The target is a Nudix hydrolase domain-containing protein from Candidatus Daviesbacteria.

Target sequence: MDDRITKDAPLVADYHDKGKIYKFRYYELGNYDRLDLNMVRQIYGVCFYLDQMVIVLNGKKRTWGLAGGTPKEGENIQQAFEREVQEETNMQVLRWRLIGVQEVTDPNGSVYYQLRVACKVKPFGDFVSDPGGVITEVKFIDPRDYKNYFNWGEIGEQIINRANQIKSKL

Starting minibinder sequence: VRVDDDETLEFDFDPARDIIIARMRRKGGPPQDFRVPLRRDPSGRRRIEQIIPEGAAAPFPDDDEAYDIVIKAVDRYLE

Predicted complex (target, then binder):
């Protein structure tokens, strides 16, 4: 069942920045079997505490988004994701599942992956700071309200909708 | 306001809602709008609360410059 859903045609988008074009391809994916993990540049997660979605504010861009980031040297994907969530939100990752991959082709033609996951979290306490990073605030929201904070077009809708669909299985 | 020869930002300010719509127009690329809710600091001055891209923007590369351009232009406009 999940193979048929994850093999649907990918969503595509172009992103323009200062005359440079990034090309995105997004598809749902439930496991790593088809991915070259050396191409994974970032991992981001739709994190749930109870029925609320966790979002984080990038203080430099002044825009809300999902917790995550880039693995450090020597980290596997799980270590990187759990560390980023703790640093950016002060929360423990209890369980998570891969839900999709965003393939990015940069303006030079180089390709890398951004993984998207859904996860269940538990706060250690209030968020204080993200030392060495850019996150300045954390918020719990009703997932239905996410477009009040960020709007990533069809790819974003698919990420959030899929995360909501599997939330009860986490 | 003109950002450079190939890019312009136009602002629509709604003082009743404390929102700026920043409309980025780029030669050779699609337009991009940003909704910019404002907050008042303790002195009563308007400041950027957040920047919300409208529509077709996908989840971003980490190094994009559009947000920095919008922030600088709106901060100057509010001064």
């Amino acid at each position: 069942m999940d193979d048929r859903i994850t093999k649907d045609a990918p969503l595509v988008a172009d992103y323009h920045d200062k005359g440079k074009i990034y090309k995105f391809r997004y598809y749902e994916l439930g496991n790593y079997d088809r991915l070259d993990l050396n191409m994974v540049r970032q991992i981001y997660g739709v994190c749930f505490y109870l029925d609320q979605m966790v979002i984080v504010l990038n203080g430099k861009k002044r825009t809300w988004g999902l917790a995550g980031g880039t693995p450090k040297e020597g980290e596997n994907i799980q270590q990187a994701f759990e560390r980023e969530v703790q640093e950016e939100t002060n929360m423990q990752v209890l369980r998570w599942r891969l839900i999709g991959v965003q393939e990015v082709t940069d303006p030079n033609g180089s390709v890398y992956y951004q993984l998207r996951v859904a996860c269940k979290v538990k706060p250690f306490g209030d968020f204080v700071s993200d030392p060495g990073g850019v996150i300045t605030e954390v918020k719990f929201i009703d997932p239905r309200d996410y477009k009040n904070y960020f709007n990533w077009g069809e790819i974003g809708e698919q990420i959030i909708n899929r995360a909501n669909q599997i939330k009860s299985k986490l | 306001v003109r950002v450079d020869d190939d890019e312009t930002l136009e602002f629509d300010f709604d003082p009743a809602r404390d929102i700026i719509i920043a409309r980025m127009r780029r030669k050779g690329g699609p337009p991009q709008d940003f909704r910019v809710p404002l907050r008042r600091d303790p002195s009563g001055r308007r400041r950027i609360e957040q920047i919300i891209p409208e529509g077709a923007a996908a989840p971003f590369p980490d190094d994009d410059e559009a947000y920095d351009i919008v922030i600088k232009a709106v901060d100057r406009y509010l001064e």

All structures and shifts in binding described here come from computation, not measurement.

The first variant has valine in place of Asp75, a residue of the binder's helix with no lasting target contact. The change is expected to reduce affinity, and the starting design remains the running best. Valine makes no steady contact either, and binder Ile51 loses a backbone hydrogen bond to target Thr63. Valine's poor fit to helices may contribute.

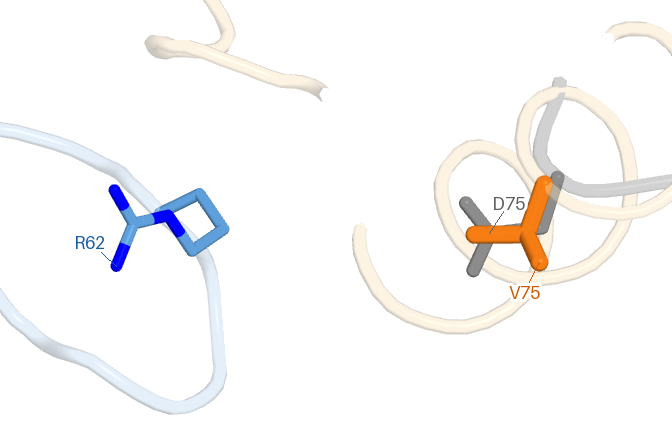
Valine in place of binder Asp75 near target Arg62, with the old side chain gray, the new one orange and target residues blue. In every panel, a dashed line is a polar contact in that particular model; some don't hold up in repeat predictions, and the text doesn't count them.

The next variant puts glutamate in place of Ile71, which rests against target Lys61 and Arg62 from the same helix. A reduction in affinity is expected. Glutamate forms a salt bridge with Arg62 but gives up the packing, and in this design the charge pair apparently does not repay that loss.

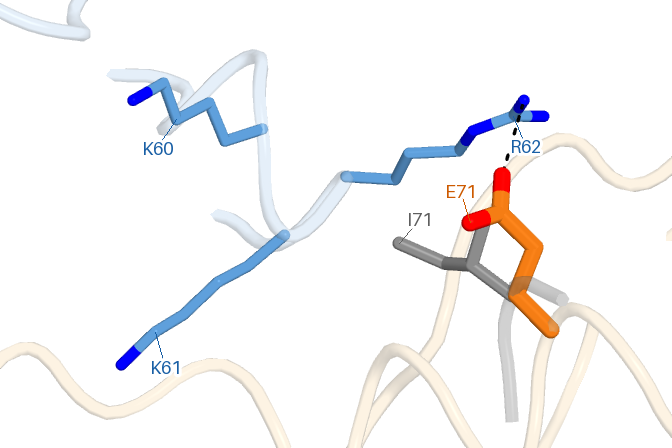
Glutamate in place of binder Ile71, with target Lys60, Lys61 and Arg62.

Alanine in place of Pro59 is paired with histidine in place of Ala66. The loop proline lies against target Trp152, and the helical alanine's backbone hydrogen-bonds to target Asp17. Expected affinity is about the same, and neither change is kept. Ala59 only grazes target Lys61 and Gln114, while His66 trades the hydrogen bond for packing on Asp17. Gains and losses may cancel.

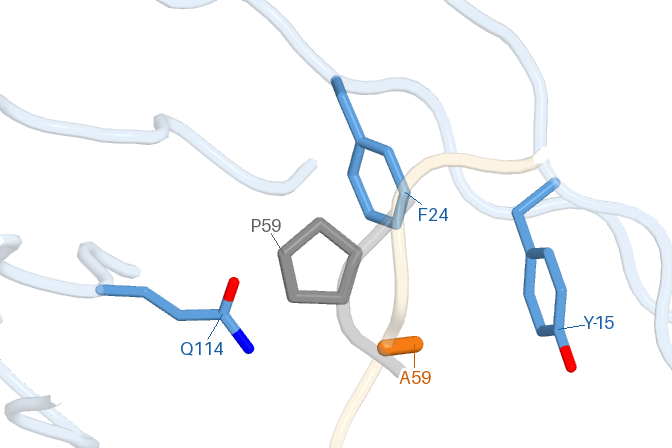
Alanine in place of binder Pro59, the old binder overlaid on the new pose, with target Tyr15, Phe24 and Gln114.

Lysine in place of Asp64 reverses the charge of a binder loop residue that hydrogen-bonds to target Tyr15 and sits against Tyr15 and Asp17. This is expected to reduce affinity. The lysine merely brushes target Lys61, and binder Glu65 loses its backbone bond to Asp17. Binder Asp63 takes over the Tyr15 contacts, seemingly without full compensation.

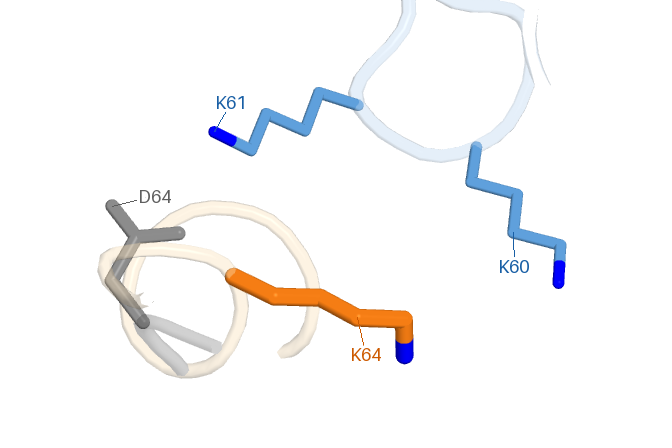
Lysine in place of binder Asp64, the old binder overlaid on the new pose, with target Lys60 and Lys61.

Aspartate in place of Ile48 alters a binder strand residue that leans on target Arg62. Affinity is expected to fall sharply, and no reliable complex emerges. Although the arginine offers an opposite charge, aspartate suits strands poorly and is costly to shield from water, either of which could unsettle this region.

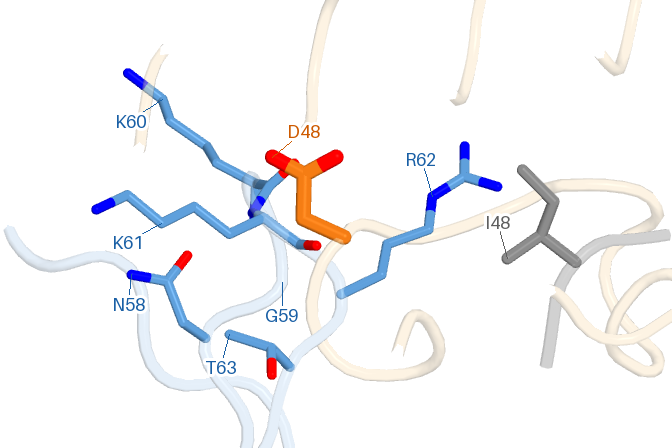
Aspartate in place of binder Ile48, overlaid on the earlier pose, with target Asn58 through Thr63.

Histidine in place of Gln50 changes a binder loop residue that both hydrogen-bonds to and lies against target Trp64. The variant is expected to enhance affinity and becomes the running best. Histidine keeps both interactions, adds packing with target Tyr149 and hydrogen-bonds to the backbone of target Asn148. A flat, polar ring seems suited to this aromatic patch, despite a few contacts lost elsewhere.

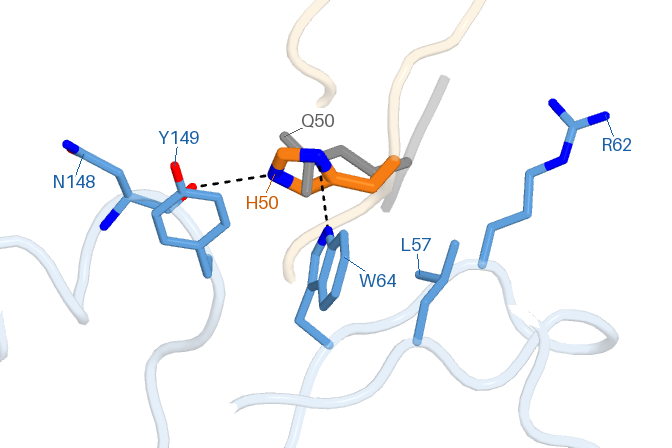
Histidine in place of binder Gln50, with target Leu57, Arg62, Trp64, Asn148 and Tyr149.

The following variant has lysine in place of Arg35, a binder strand residue hydrogen-bonded to the backbone of target Lys147. Lower affinity is expected, so the arginine stays. Lysine finds no stable partner, and the backbone bond between binder Gly55 and target Asn151 also disappears. Arginine's reach and hydrogen-bonding head probably matter more than charge alone.

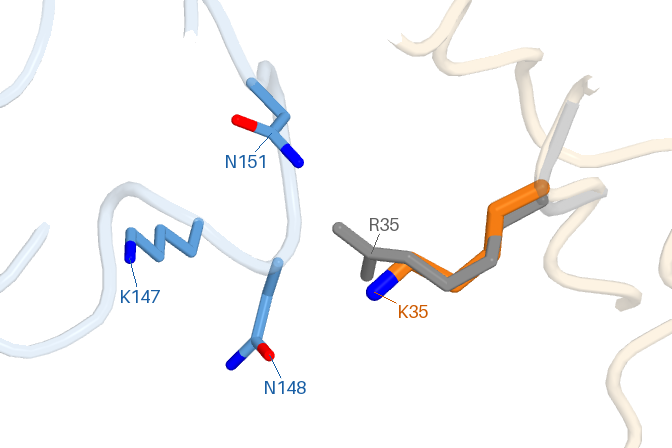
Lysine in place of binder Arg35, with target Lys147, Asn148 and Asn151.

Proline in place of Ala57 accompanies phenylalanine in place of Tyr67. The loop alanine touches target Phe24, and the helical tyrosine covers target Lys61 and Thr63. Together they are expected to enhance affinity, and both enter the running best. Pro57 reaches target Ala13 as well as Phe24, Phe67 keeps the tyrosine's contacts, and binder Ala58 gains a backbone bond to target Gln102. Proline may stiffen the loop usefully, but the two contributions cannot be separated.

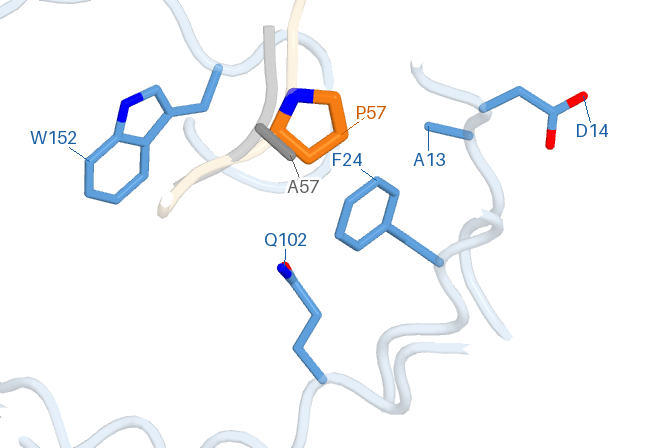
Proline in place of binder Ala57, with target Ala13, Asp14, Phe24, Gln102 and Trp152.

Asparagine in place of Ile51 is combined with phenylalanine in place of Ile71. Both binder isoleucines meet target Arg62, the former through a backbone hydrogen bond from a loop and the latter through packing. The pair is expected to reduce affinity greatly and yields no dependable binding mode. Asparagine might disturb the loop, or phenylalanine might crowd the arginine.

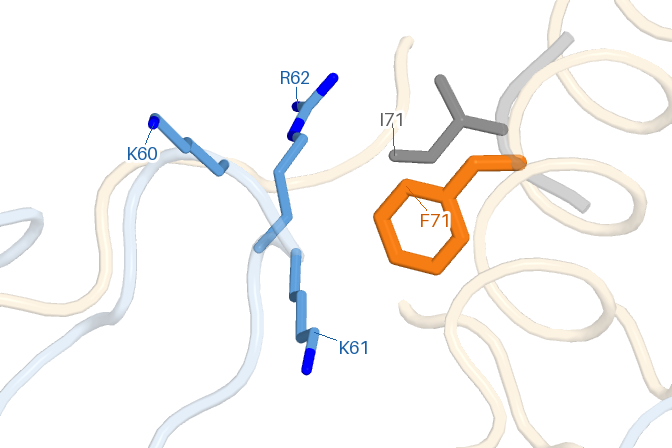
Phenylalanine in place of binder Ile71, overlaid on the earlier pose, with target Lys60, Lys61 and Arg62.

Another variant carries leucine in place of Ala56 and glycine in place of Pro59. In the binder's loop, Ala56 touches target Tyr15 and bonds backbone to backbone with Asn151, while Pro59 now rests on target Tyr44 and Gln114. Little change in affinity is expected, and the running best stands. Leucine preserves the alanine's contacts, whereas glycine only skims the surface. New packing between binder Phe60 and target Phe24 may offset this.

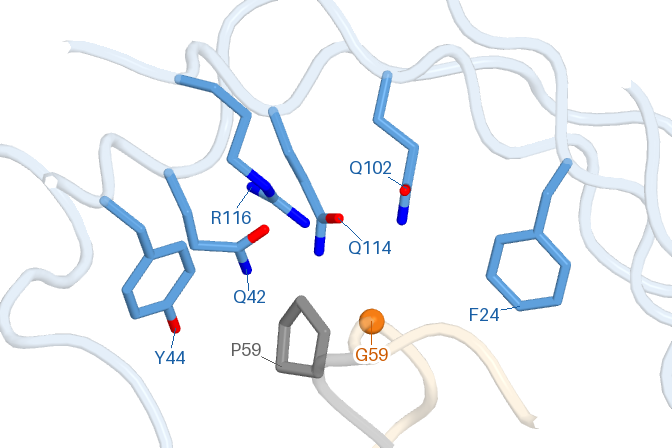
Glycine in place of binder Pro59, with target Phe24, Gln42, Tyr44, Gln102, Gln114 and Arg116.

Leucine in place of His50 comes with valine in place of Pro57. The binder's histidine engages target Trp64, Tyr149 and the Asn148 backbone, and its proline lies on target Ala13 and Phe24. A large drop in affinity is expected, with no credible complex found. Leucine cannot make histidine's side-chain hydrogen bonds, a plausible cause, although this variant alone does not assign the loss.

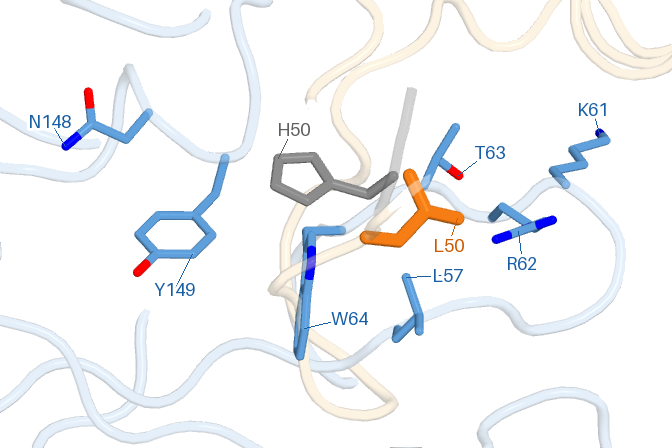
Leucine in place of binder His50, overlaid on the earlier pose, with target Leu57, Lys61 through Trp64, Asn148 and Tyr149.

Alanine in place of Ile48 shortens a binder residue that now holds target Arg62 by both packing and a backbone hydrogen bond. Expected affinity is essentially unchanged, and isoleucine is retained. Alanine keeps the backbone bond and loses the packing. That packing therefore seems dispensable, suggesting that the earlier result with aspartate reflects its charge or backbone preference.

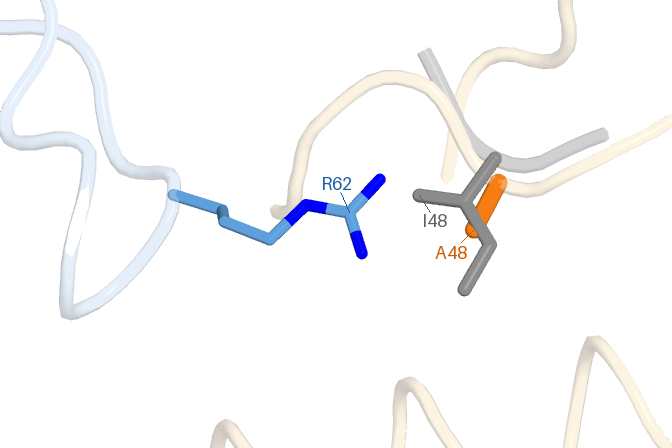
Alanine in place of binder Ile48, with target Arg62.

Valine in place of Pro57 is then tested alone, again replacing the ring that contacts target Ala13 and Phe24. It is expected to leave affinity much as it is and is not adopted. Valine nestles among target Phe24, Gln102, Trp152 and Ile155, perhaps making up for backbone bonds lost at binder Ala56 and Ala58. This tolerance points to Leu50 as the main liability in the earlier pair.

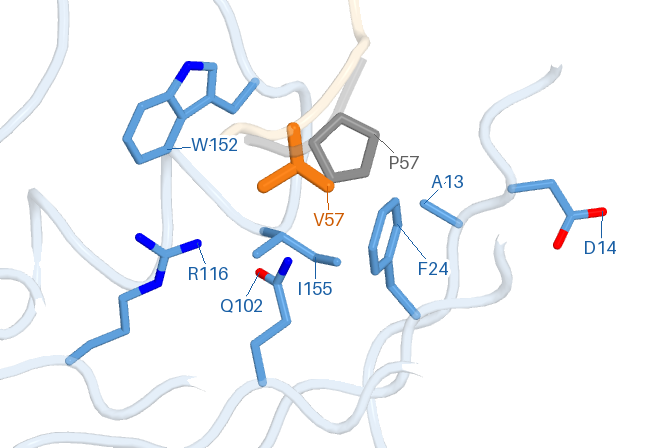
Valine in place of binder Pro57, with target Ala13, Asp14, Phe24, Gln102, Arg116, Trp152 and Ile155.

Alanine in place of Pro53 is joined by phenylalanine in place of Ala58, both in the binder's loop. Pro53 hardly reaches target Thr63 and Asn151, while Ala58 touches target Trp152 and bonds through its backbone to Gln102 and Arg116. Enhanced affinity is expected, making this the running best. Phe58 keeps those contacts and extends to target Tyr44, Gly65 and Leu66, while Ala53 stays peripheral. Filling this largely nonpolar pocket is the likely benefit, though neither change is tested alone.

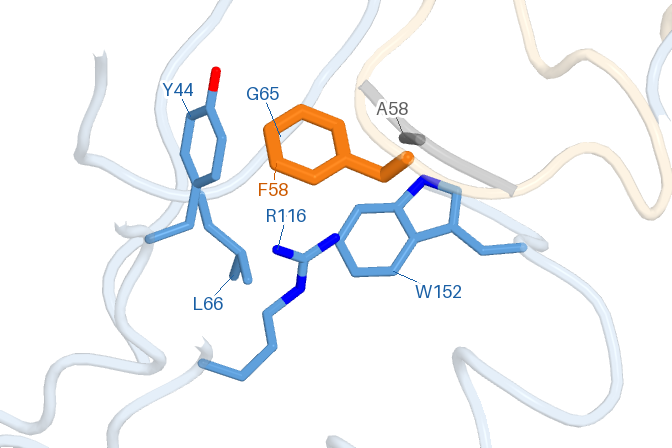
Phenylalanine in place of binder Ala58, with target Tyr44, Gly65, Leu66, Arg116 and Trp152.

Isoleucine in place of His50 substitutes the binder ring that lies on target Trp64 and hydrogen-bonds to it and to the Asn148 backbone. This is expected to reduce affinity severely. The binder adopts a different pose, with Ile50 against target Asp14 and His16. As with leucine, a purely nonpolar side chain appears unable to anchor this position.

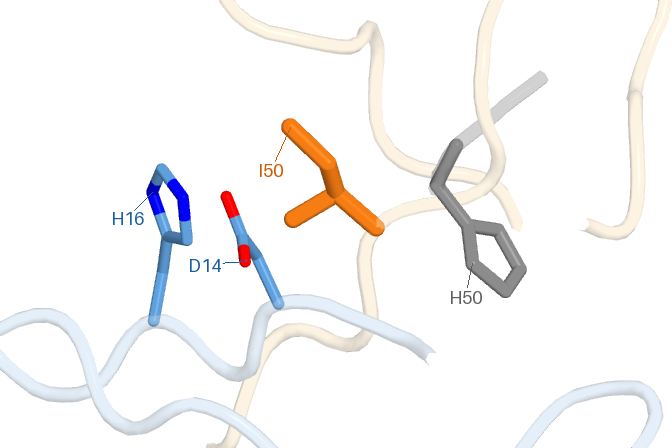
Isoleucine in place of binder His50, the old binder overlaid on the new pose, with target Asp14 and His16.

Glutamate in place of Ile71 is revisited in the current binder, where the isoleucine contacts only target Arg62. No appreciable shift in affinity is expected, and the change is not kept. Glutamate now forms the salt bridge while preserving the packing. With no contact to target Lys61 left to lose, the exchange may cost less than before.

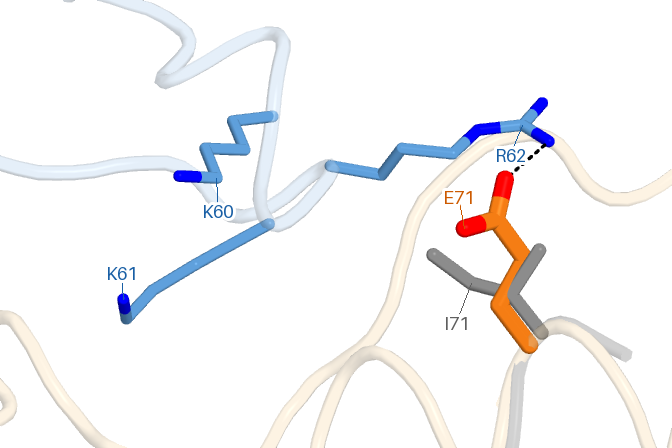
Glutamate in place of binder Ile71 in the later design, with target Lys60, Lys61 and Arg62.

The best design overall carries His50, Ala53, Pro57, Phe58 and Phe67. It has a confidently modelled interface and is expected to have far higher affinity than the starting design.

Final sequence: VRVDDDETLEFDFDPARDIIIARMRRKGGPPQDFRVPLRRDPSGRRRIEHIIAEGAPFPFPDDDEAFDIVIKAVDRYLE

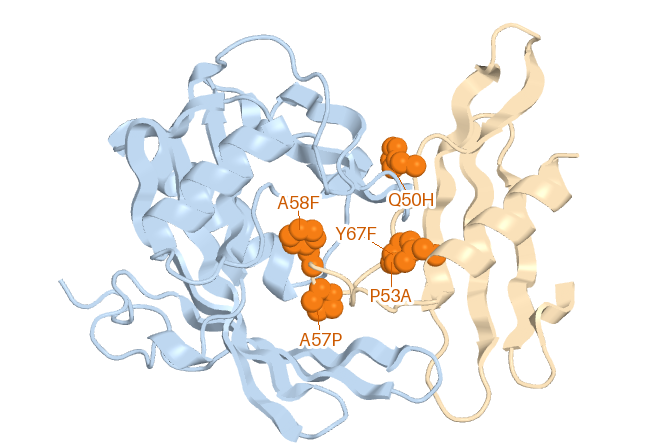
The final complex, with the target pale blue, the binder pale orange and side chains that differ from the start as orange spheres.

The predictions favor a binder whose loop combines hydrogen bonds with close packing on the target's aromatic residues. Binder position 50 needs a hydrogen-bonding side chain beside target Trp64 and Asn148, with histidine preferred to glutamine, and leucine and isoleucine best avoided. The favored designs also place proline at 57 against target Phe24, where valine serves about as well, and phenylalanine at 58 among target Tyr44, Leu66 and Trp152, although each arrived with a second change.

Around this loop, the predictions favor keeping binder Arg35 at the target's Lys147 backbone, Asp64 at target Tyr15, and the backbone bonds from binder positions 48 and 51 to target Arg62. Position 48 accepts isoleucine or alanine, and 59 appears tolerant of small residues. Valine at 75 and the pairing of Asn51 with Phe71 are disfavored. Adding acids near target Arg62 brings no predicted gain: glutamate at binder position 71 is neutral at best, and aspartate at 48 is strongly disfavored.